# Shaping a minibinder's interface with ribosomal protein bS6

The target is bS6, a protein of the small ribosomal subunit, from bacteria of the phylum Lentisphaerota. Its binding site is a face of beta sheet, hydrophobic in part and bordered by charged side chains, together with a nearby loop and the C-terminal tail.

Target sequence: MKKYEAVFILDIRRTDDEGAAFCKEFSELIASLGGTLESTTPMGRRQFTYEIDKRKAGIYFDFVFELETAKVKDIKEKYKLDERILRNLIVIYDRPAATENAPVALNME

Starting binder, 64 residues: SNYSPRELLLMEAKREVQKIMVRNGLPADEALARSLVKKIMKHTDSYSLIVIAIERYVERIAAQ

Predicted structure:
Amino acid sequence: MKKYEAVFILDIRRTDDEGAAFCKEFSELIASLGGTLESTTPMGRRQFTYEIDKRKAGIYFDFVFELETAKVKDIKEKYKLDERILRNLIVIYDRPAATENAPVALNME
Amino acid sequence: SNYSPRELLLMEAKREVQKIMVRNGLPADEALARSLVKKIMKHTDSYSLIVIAIERYVERIAAQ
């Protein structure tokens, strides 16, 4: 079990419920994989500095969850061809140490 | 140009991360910003993903 953070950018042209169905599906997927969804953060619609797939904006979600490392690929495969998703990223959730000048590294797994 | 697409991505994302640091009450630490961007760039070339992932991280640091 490790803690992960996932960021998803949804296509506004293919999302008619502000991502509600997607968020429900993601929660169900984490549970089905034996994981625990710790938070869902809707980050709203945001303009891109650089276009993504000819889109100028997207709907952002941030998820924090616990999952077996071997199961992270199942999340990636689930959404690989999903046309609602412009981009996604899954990284190991790094909790910063006490910030007395100690660095904290971000990693992807 | 004198810069590859990857070098331009690093430069632009790093600058935005420094702004995010200041916006969250932290010093504009160029070396840290560069290090964070490079780590995420191992996994994506998306400017938007790089910046948002690091913004979330900086917000967590600032909340400590």
């Amino acid at each position: 079990m490790k803690k992960y953070e996932a960021v998803f950018i949804l296509d506004i042209r293919r999302t008619d419920d502000e991502g509600a169905a997607f968020c429900k599906e993601f929660s169900e997927l984490i549970a089905s994989l034996g994981g625990t969804l710790e938070s869902t953060t809707p980050m709203g619609r945001r303009q891109f500095t650089y276009e993504i797939d000819k889109r100028k904006a997207g709907i952002y979600f941030d998820f924090v969850f616990e999952l077996e490392t071997a199961k992270v690929k199942d999340i990636k495969e689930k959404y690989k061809l999903d046309e609602r998703i412009l981009r996604n990223l899954i990284v190991i959730y790094d909790r910063p140490a006490a910030t007395e000048n100690a660095p904290v590294a971000l990693n992807m797994e | 140009s004198n810069y590859s697409p990857r070098e331009l991505l690093l430069m632009e994302a790093k600058r935005e991360v420094q702004k995010i640091m200041v916006r969250n009450g932290l010093p504009a630490d160029e070396a840290l910003a560069r290090s964070l961007v490079k780590k995420i760039m191992k996994h994506t070339d998306s400017y938007s993903l790089i910046v948002i992932a690091i913004e979330r991280y900086v917000e967590r640091i600032a909340a400590q």

All structures and binding outcomes here are computer predictions, and none has been measured in the laboratory.

The binder lays its third helix across the sheet, while its second helix meets the tail. Each variant is built from the best design so far, called the reference, and compared with it. Edits always refer to the binder, and they carry forward only when their variant becomes the reference.

## Helix 3 across the sheet

By the model's reckoning, the A53L variant is a far stronger binder than the starting design. The binder's Ala53, midway along helix 3, only grazes the target's Leu89. Leucine reaches further and rests against target Glu5, Val7, Leu89 and Val91, probably filling a largely hydrophobic space that a methyl group leaves open. The salt bridges also rearrange: binder Arg60 gains one with target Asp62, while binder Arg56 loses one with target Glu5. This variant becomes the reference.

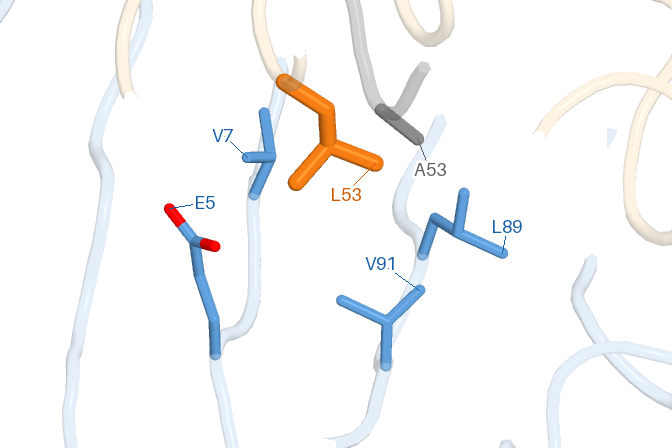
A53L beside target Glu5, Val7, Leu89 and Val91, with the old side chain in gray, the new one in orange and target residues in blue. Only one of the repeated predictions is pictured each time, with dashes for its possible hydrogen bonds; the description keeps to bonds found in a majority of the models.

With L53K+E55A, predicted binding weakens sharply. The model cannot place this binder reliably, so only the old contacts offer clues. Lysine would bring a charge among the target's Val7, Leu89 and Val91, where shedding water is costly. Alanine would forfeit the salt bridge from binder Glu55 to target Arg46, and perhaps the contact with target Met43. Either edit could be responsible.

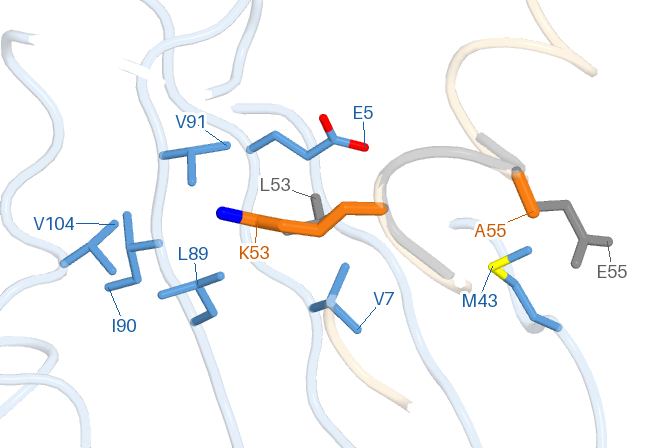
L53K+E55A laid onto the reference pose, with target residues including Val7, Met43, Leu89 and Val91.

Following D45N+E55S, the modelled complex is much less stable. Binder position 45, in the loop before helix 3, has no lasting contact with the target as either aspartate or asparagine. At position 55, the short, neutral serine loses both target Met43 and the salt bridge to target Arg46. A new hydrogen bond from binder Ser48 to target Tyr60 does not compensate. The missing bridge is a plausible cause, but the two edits cannot be separated here.

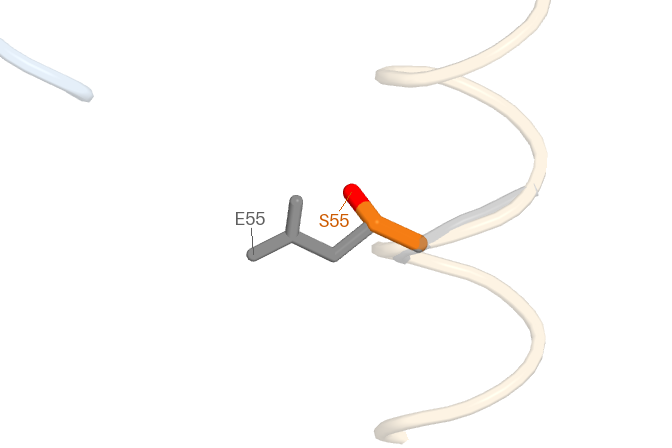
E55S, with the reference binder laid onto the variant's pose.

Should the binder carry E59P+R60K, its affinity is expected to fall steeply. No dependable bound structure emerges. The binder's Glu59 only brushes target Met43, but proline lacks a backbone amide hydrogen and may distort helix 3. The binder's Arg60 forms salt bridges with target Glu5 and Asp62 and hydrogen-bonds to target Tyr93, a network that lysine's single amino group would struggle to reproduce. The harm may lie in the backbone, the network or both.

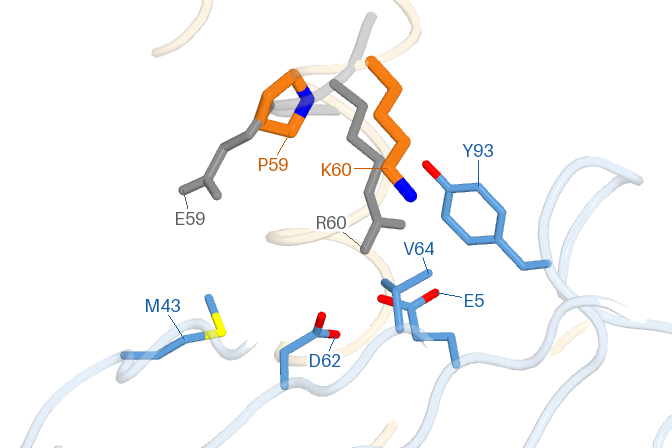
E59P+R60K laid onto the reference pose, near target Glu5, Met43, Asp62, Val64 and Tyr93.

## The flanking helices and the connecting loop

The E12W+I40V variant's computed affinity drops a long way. On the binder's helix 1, tryptophan skims target Tyr50 just as glutamate does, so the large ring adds little contact. On helix 2, Ile40 lightly touches target Leu89, whereas valine sits against Met108 in the target's tail. Binder Tyr57 also picks up target Pro103, and binder Leu53 loses target Leu89. This suggests a poor trade of sheet packing for tail contacts, though neither edit can be singled out.

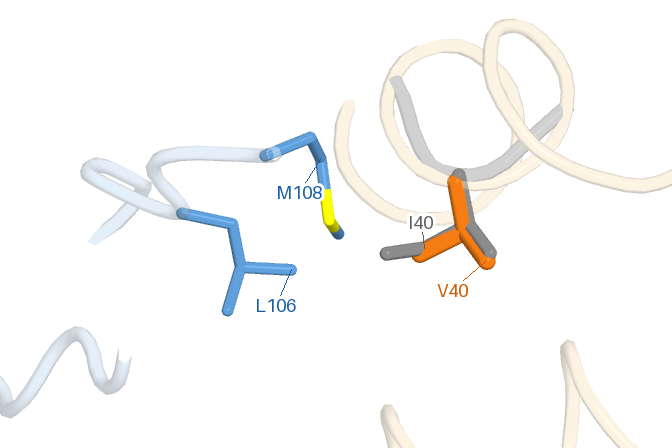
I40V near target Leu106 and Met108, with the reference binder laid onto the variant's pose.

Under T44S+S46A, interaction with the target is predicted to be disfavoured. Both edits lie in the loop joining helices 2 and 3. The binder's Thr44 leans on target Leu89, and serine, a methyl group smaller, lets go. Alanine at 46 meets target Arg87 more fully than serine does, binder His43 settles on Leu89, and binder Arg56 regains its bridge to target Glu5. However, binder Leu49 loses target Arg87 and Asn88, and binder Ile52 loses target Arg46. The loop may therefore help set how helix 3 sits on the sheet.

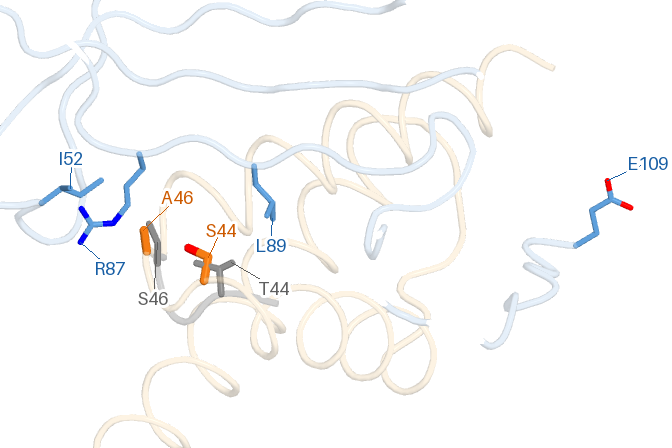
T44S+S46A with target Ile52, Arg87, Leu89 and Glu109.

The model rates the D45K variant a far weaker binder than the reference. Neither side chain at this loop position keeps a contact with the target. Elsewhere, binder Leu36 gains target Pro103 and binder Ser48 hydrogen-bonds to target Tyr60, so the contacts do not explain the result. Since the variant containing D45N also fares badly, the aspartate may matter through its charge or by supporting the loop's shape.

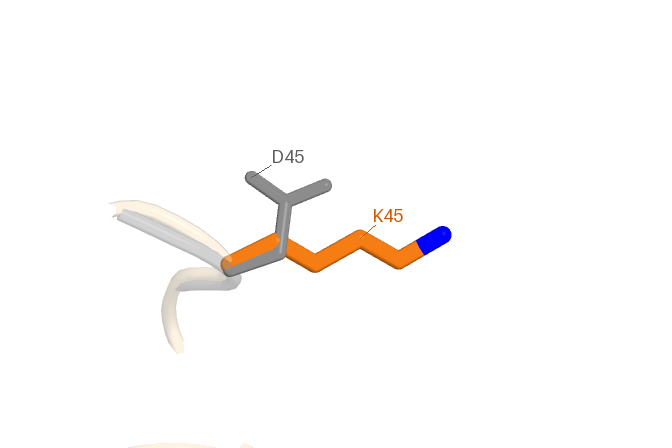
D45K, with the reference binder laid onto the variant's pose.

## The sheet's charged border and the target's tail

With E12D+R56A, modelled binding weakens greatly. The binder's position on the target becomes uncertain. Shortening Glu12 alters only a glancing contact with target Tyr50. Cutting back Arg56 on helix 3 removes a side chain that lies along target Thr41 and Met43 and forms a salt bridge with target Asp62. That makes R56A the likelier cause, although this pair does not prove it.

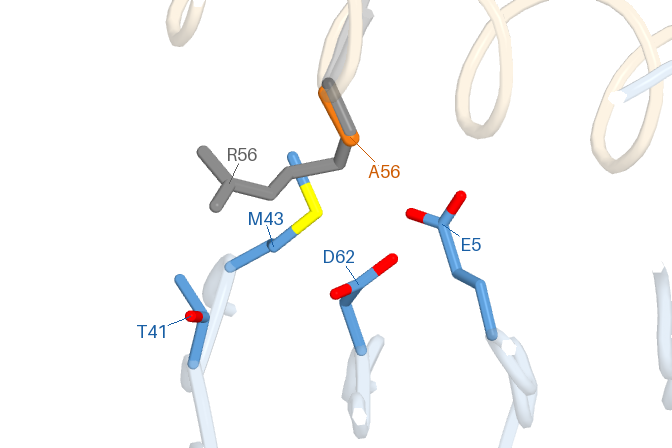
R56A laid onto the reference pose, facing target Glu5, Thr41, Met43 and Asp62.

Following H43V+S46K, the complex is predicted to be much less stable. In the reference, binder His43 and Ser46 make only faint contact with target Leu89 and Arg87, respectively, and the variant yields no trustworthy structure to compare. Chemistry offers two possibilities: beta-branched valine may unsettle the end of helix 2, and lysine in the loop may be repelled by the target's Arg87.

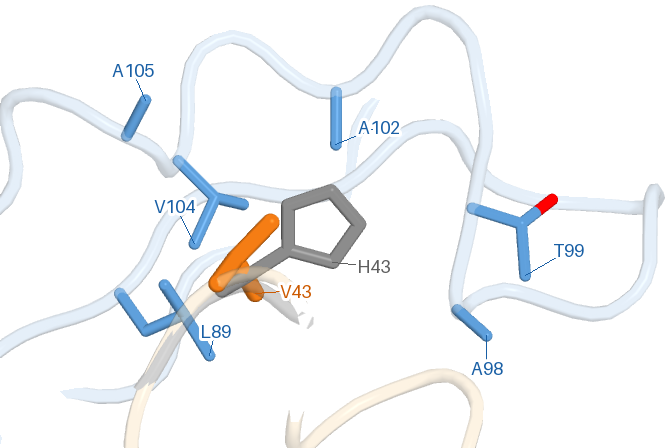
H43V laid onto the reference pose, with target residues including Leu89, Val104 and Ala105.

Should the binder carry R56K alone, its predicted affinity falls sharply. The positive charge survives, yet the model no longer finds a convincing bound arrangement. Arginine is longer than lysine and ends in a flat guanidinium group that can donate several hydrogen bonds. That reach and shape probably let it cover target Thr41 and Met43 while pairing with target Asp62. An edit that conserves charge need not conserve fit.

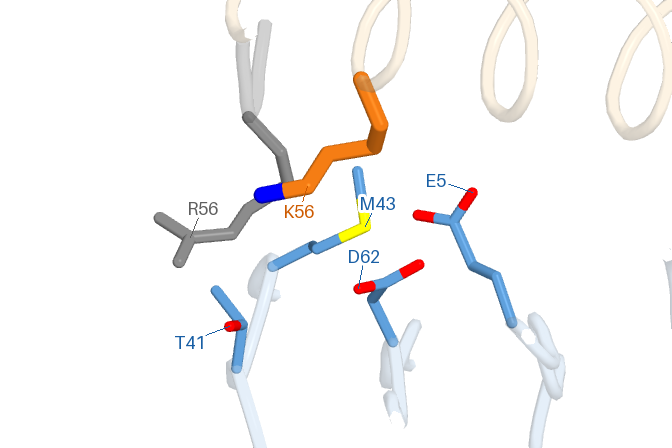
R56K beside target Glu5, Thr41, Met43 and Asp62.

The S35R+I52A variant's computed affinity for the target increases. Binder position 35, on helix 2, has no persistent target contact before or after. On helix 3, Ile52 touches target Val7, Met43, Arg46 and Tyr60, and alanine keeps only Met43 and Tyr60. Binder Ser48 gains a hydrogen bond to Tyr60, but that bond also appears in both Asp45 variants and is no guarantee of improvement. The smaller residue may let the helix seat more comfortably, or the arginine may act indirectly. Both edits join A53L in the new reference.

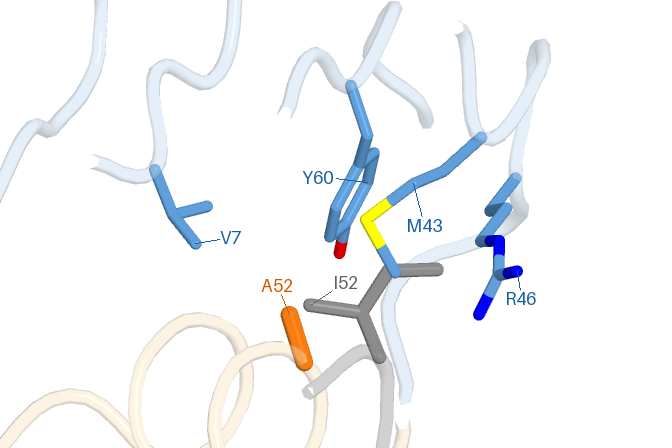
I52A with target Val7, Met43, Arg46 and Tyr60.

Under K39F+E55Q, the modelled interaction is strongly disfavoured. On helix 2, Lys39 rests on target Ala105, while phenylalanine spreads over target Val104, Leu106 and Asn107. Binder Tyr57 meanwhile loses its own contact with Val104. At position 55, glutamine still hydrogen-bonds to target Arg46 but has no charge to form a salt bridge. Broader tail contact does not rescue this variant, and the result fits the earlier hints that binder Glu55 is valuable.

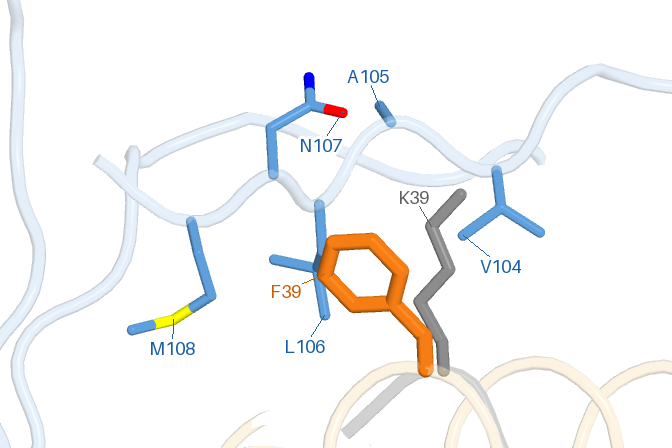
K39F beside the target's tail, from Val104 to Met108.

## The two ends of helix 3

By the model's reckoning, the L49Q variant binds far more weakly than the reference. Near the start of helix 3, Leu49 nestles among target Val7, Ile9, Arg87, Asn88 and Leu89. With glutamine, the binder cannot be positioned with any certainty. The likely reason is that a polar amide gives up its hydrogen bonds to water and finds little to replace them on this mostly hydrophobic patch.

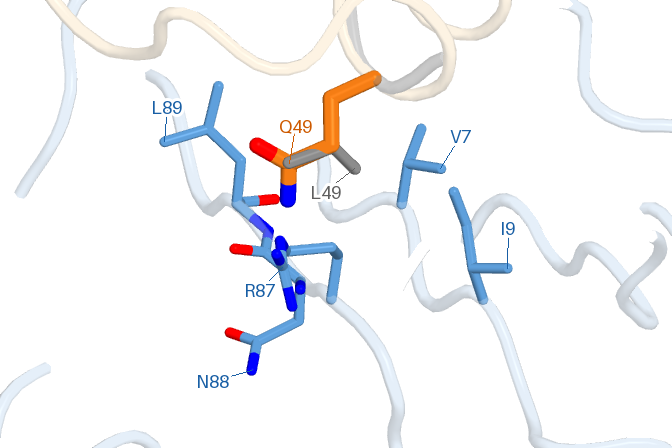
L49Q laid onto the reference pose, among target Val7, Ile9, Arg87, Asn88 and Leu89.

With Q64L, predicted binding holds roughly steady. The binder's C-terminal Gln64 hydrogen-bonds to the backbone of target Pro96. Leucine makes a nonpolar contact with the same proline instead, and binder Tyr57 loses touch with it. The gains and losses appear to cancel, perhaps because a chain end adjusts easily. The reference keeps Gln64.

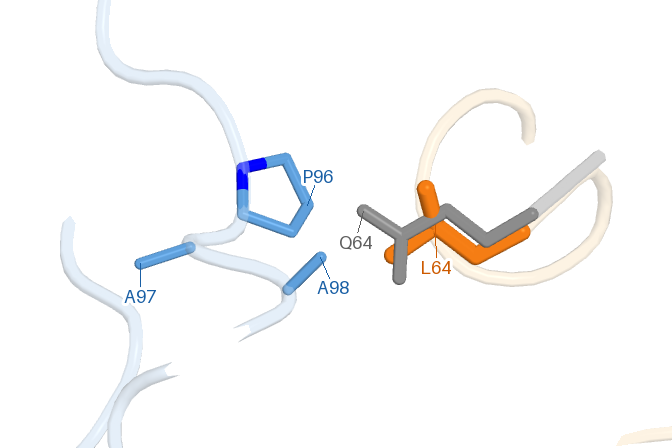
Q64L next to target Pro96, Ala97 and Ala98.

## The sheet face and its surroundings

Following H43L+R56W, the computed complex is far less stable. In the current reference, binder His43 lies against target Met108, and binder Arg56 still pairs with target Asp62. The variant's placement is too doubtful to show new contacts. Tryptophan cannot form the salt bridge and may crowd target Thr41 and Met43, which agrees with the other edits at 56, but H43L may contribute too.

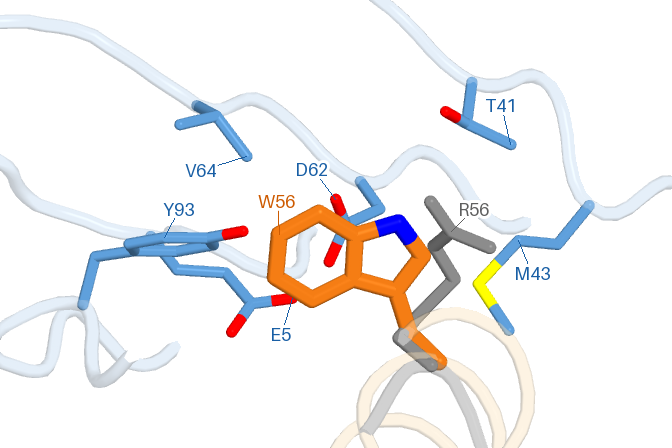
R56W laid onto the reference pose, with target residues including Thr41, Met43 and Asp62.

Should the binder carry H43F+L49Q, its affinity is expected to drop greatly. Again there is no reliable bound structure. L49Q is enough for a large loss by itself, presumably by putting an amide beside target Val7 and Ile9. Phenylalanine in place of the histidine that meets target Met108 fails to offset this, and its own effect remains unknown.

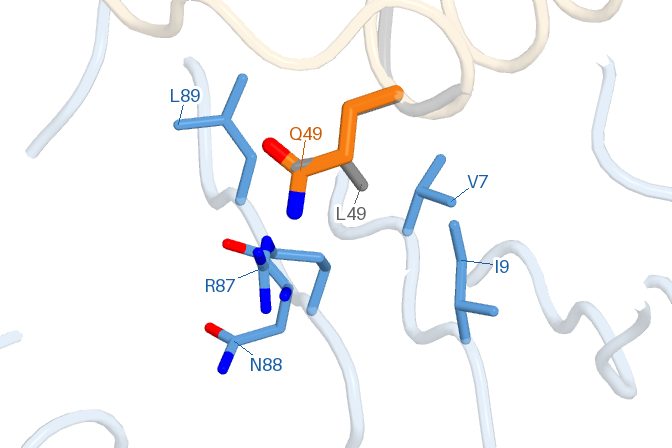
L49Q from the paired variant, laid onto the reference pose near target Val7, Ile9, Arg87, Asn88 and Leu89.

The S48G+R56V variant's predicted affinity decreases steeply. The model leaves its binding orientation unresolved. Glycine removes the hydroxyl through which binder Ser48 bonds to target Tyr60, and valine has neither the length nor the charge to pair with target Asp62. Both new residues are also relatively poor helix formers, so helix 3 may suffer along with its contacts.

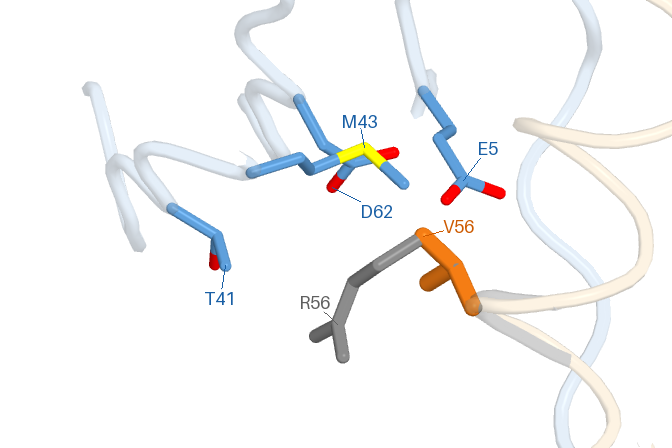
R56V laid onto the reference pose, facing target Glu5, Thr41, Met43 and Asp62.

Under L49I, interaction with the target is heavily disfavoured in the prediction. Isoleucine matches leucine in size and is similarly hydrophobic, yet no well-defined complex results. It branches closer to the backbone, which probably spoils the fit between target Val7, Ile9 and the strand from Arg87 to Leu89. Read alongside L49Q, this suggests that position 49 needs leucine's shape as well as its nonpolar character.

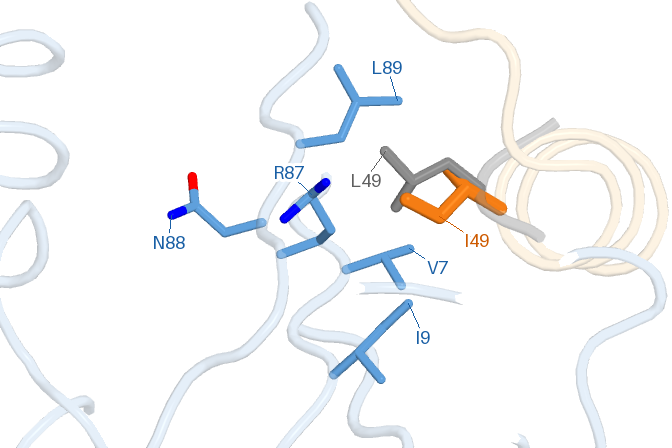
L49I among target Val7, Ile9, Arg87, Asn88 and Leu89.

The model judges the E12L variant a weaker binder than the reference. On helix 1, leucine turns the passing contact of Glu12 with target Tyr50 into closer packing, while binder Tyr57 loses target Val104. The new contact may come at the expense of the fit against the tail, or the glutamate's charge may be useful in a way the contacts do not reveal.

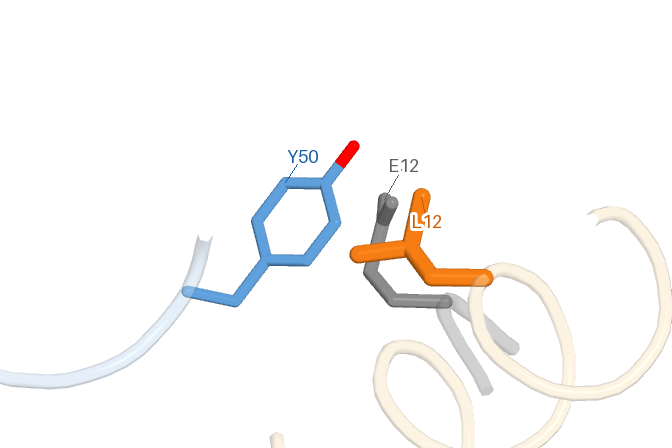
E12L beside target Tyr50.

## The whole interface

The best design overall carries S35R+I52A+A53L. It is predicted to bind far better than the starting design, and its interface is modelled with confidence.

Final sequence: SNYSPRELLLMEAKREVQKIMVRNGLPADEALARRLVKKIMKHTDSYSLIVALIERYVERIAAQ

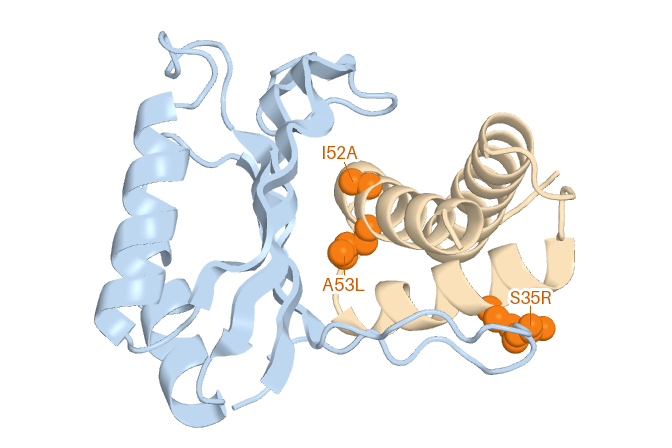
The final complex, with the target in pale blue, the binder in pale orange and the side chains from S35R+I52A+A53L as orange spheres.

The predictions favour a binder whose helix 3 sets leucines at 49 and 53 against the target's hydrophobic strand residues Val7, Ile9, Leu89 and Val91. They also favour arginine at binder position 56, facing target Asp62. Single edits support all three choices.

Paired edits give more tentative support to binder Glu55 opposite target Arg46, and to binder Arg60 opposite target Glu5, Asp62 and Tyr93. A small alanine suits binder position 52, at least alongside Arg35. The binder's connecting loop does best as Thr44, Asp45 and Ser46, while position 64 accepts glutamine or leucine.

The predictions argue against polar or charged side chains on the hydrophobic patch, proline or glycine within helix 3, and even close substitutes such as isoleucine at 49 or lysine at 56. Variants that add hydrophobic contact with the target's tail or Tyr50 bring no predicted gain, so the fit on the sheet and the charge pairing along its border deserve priority.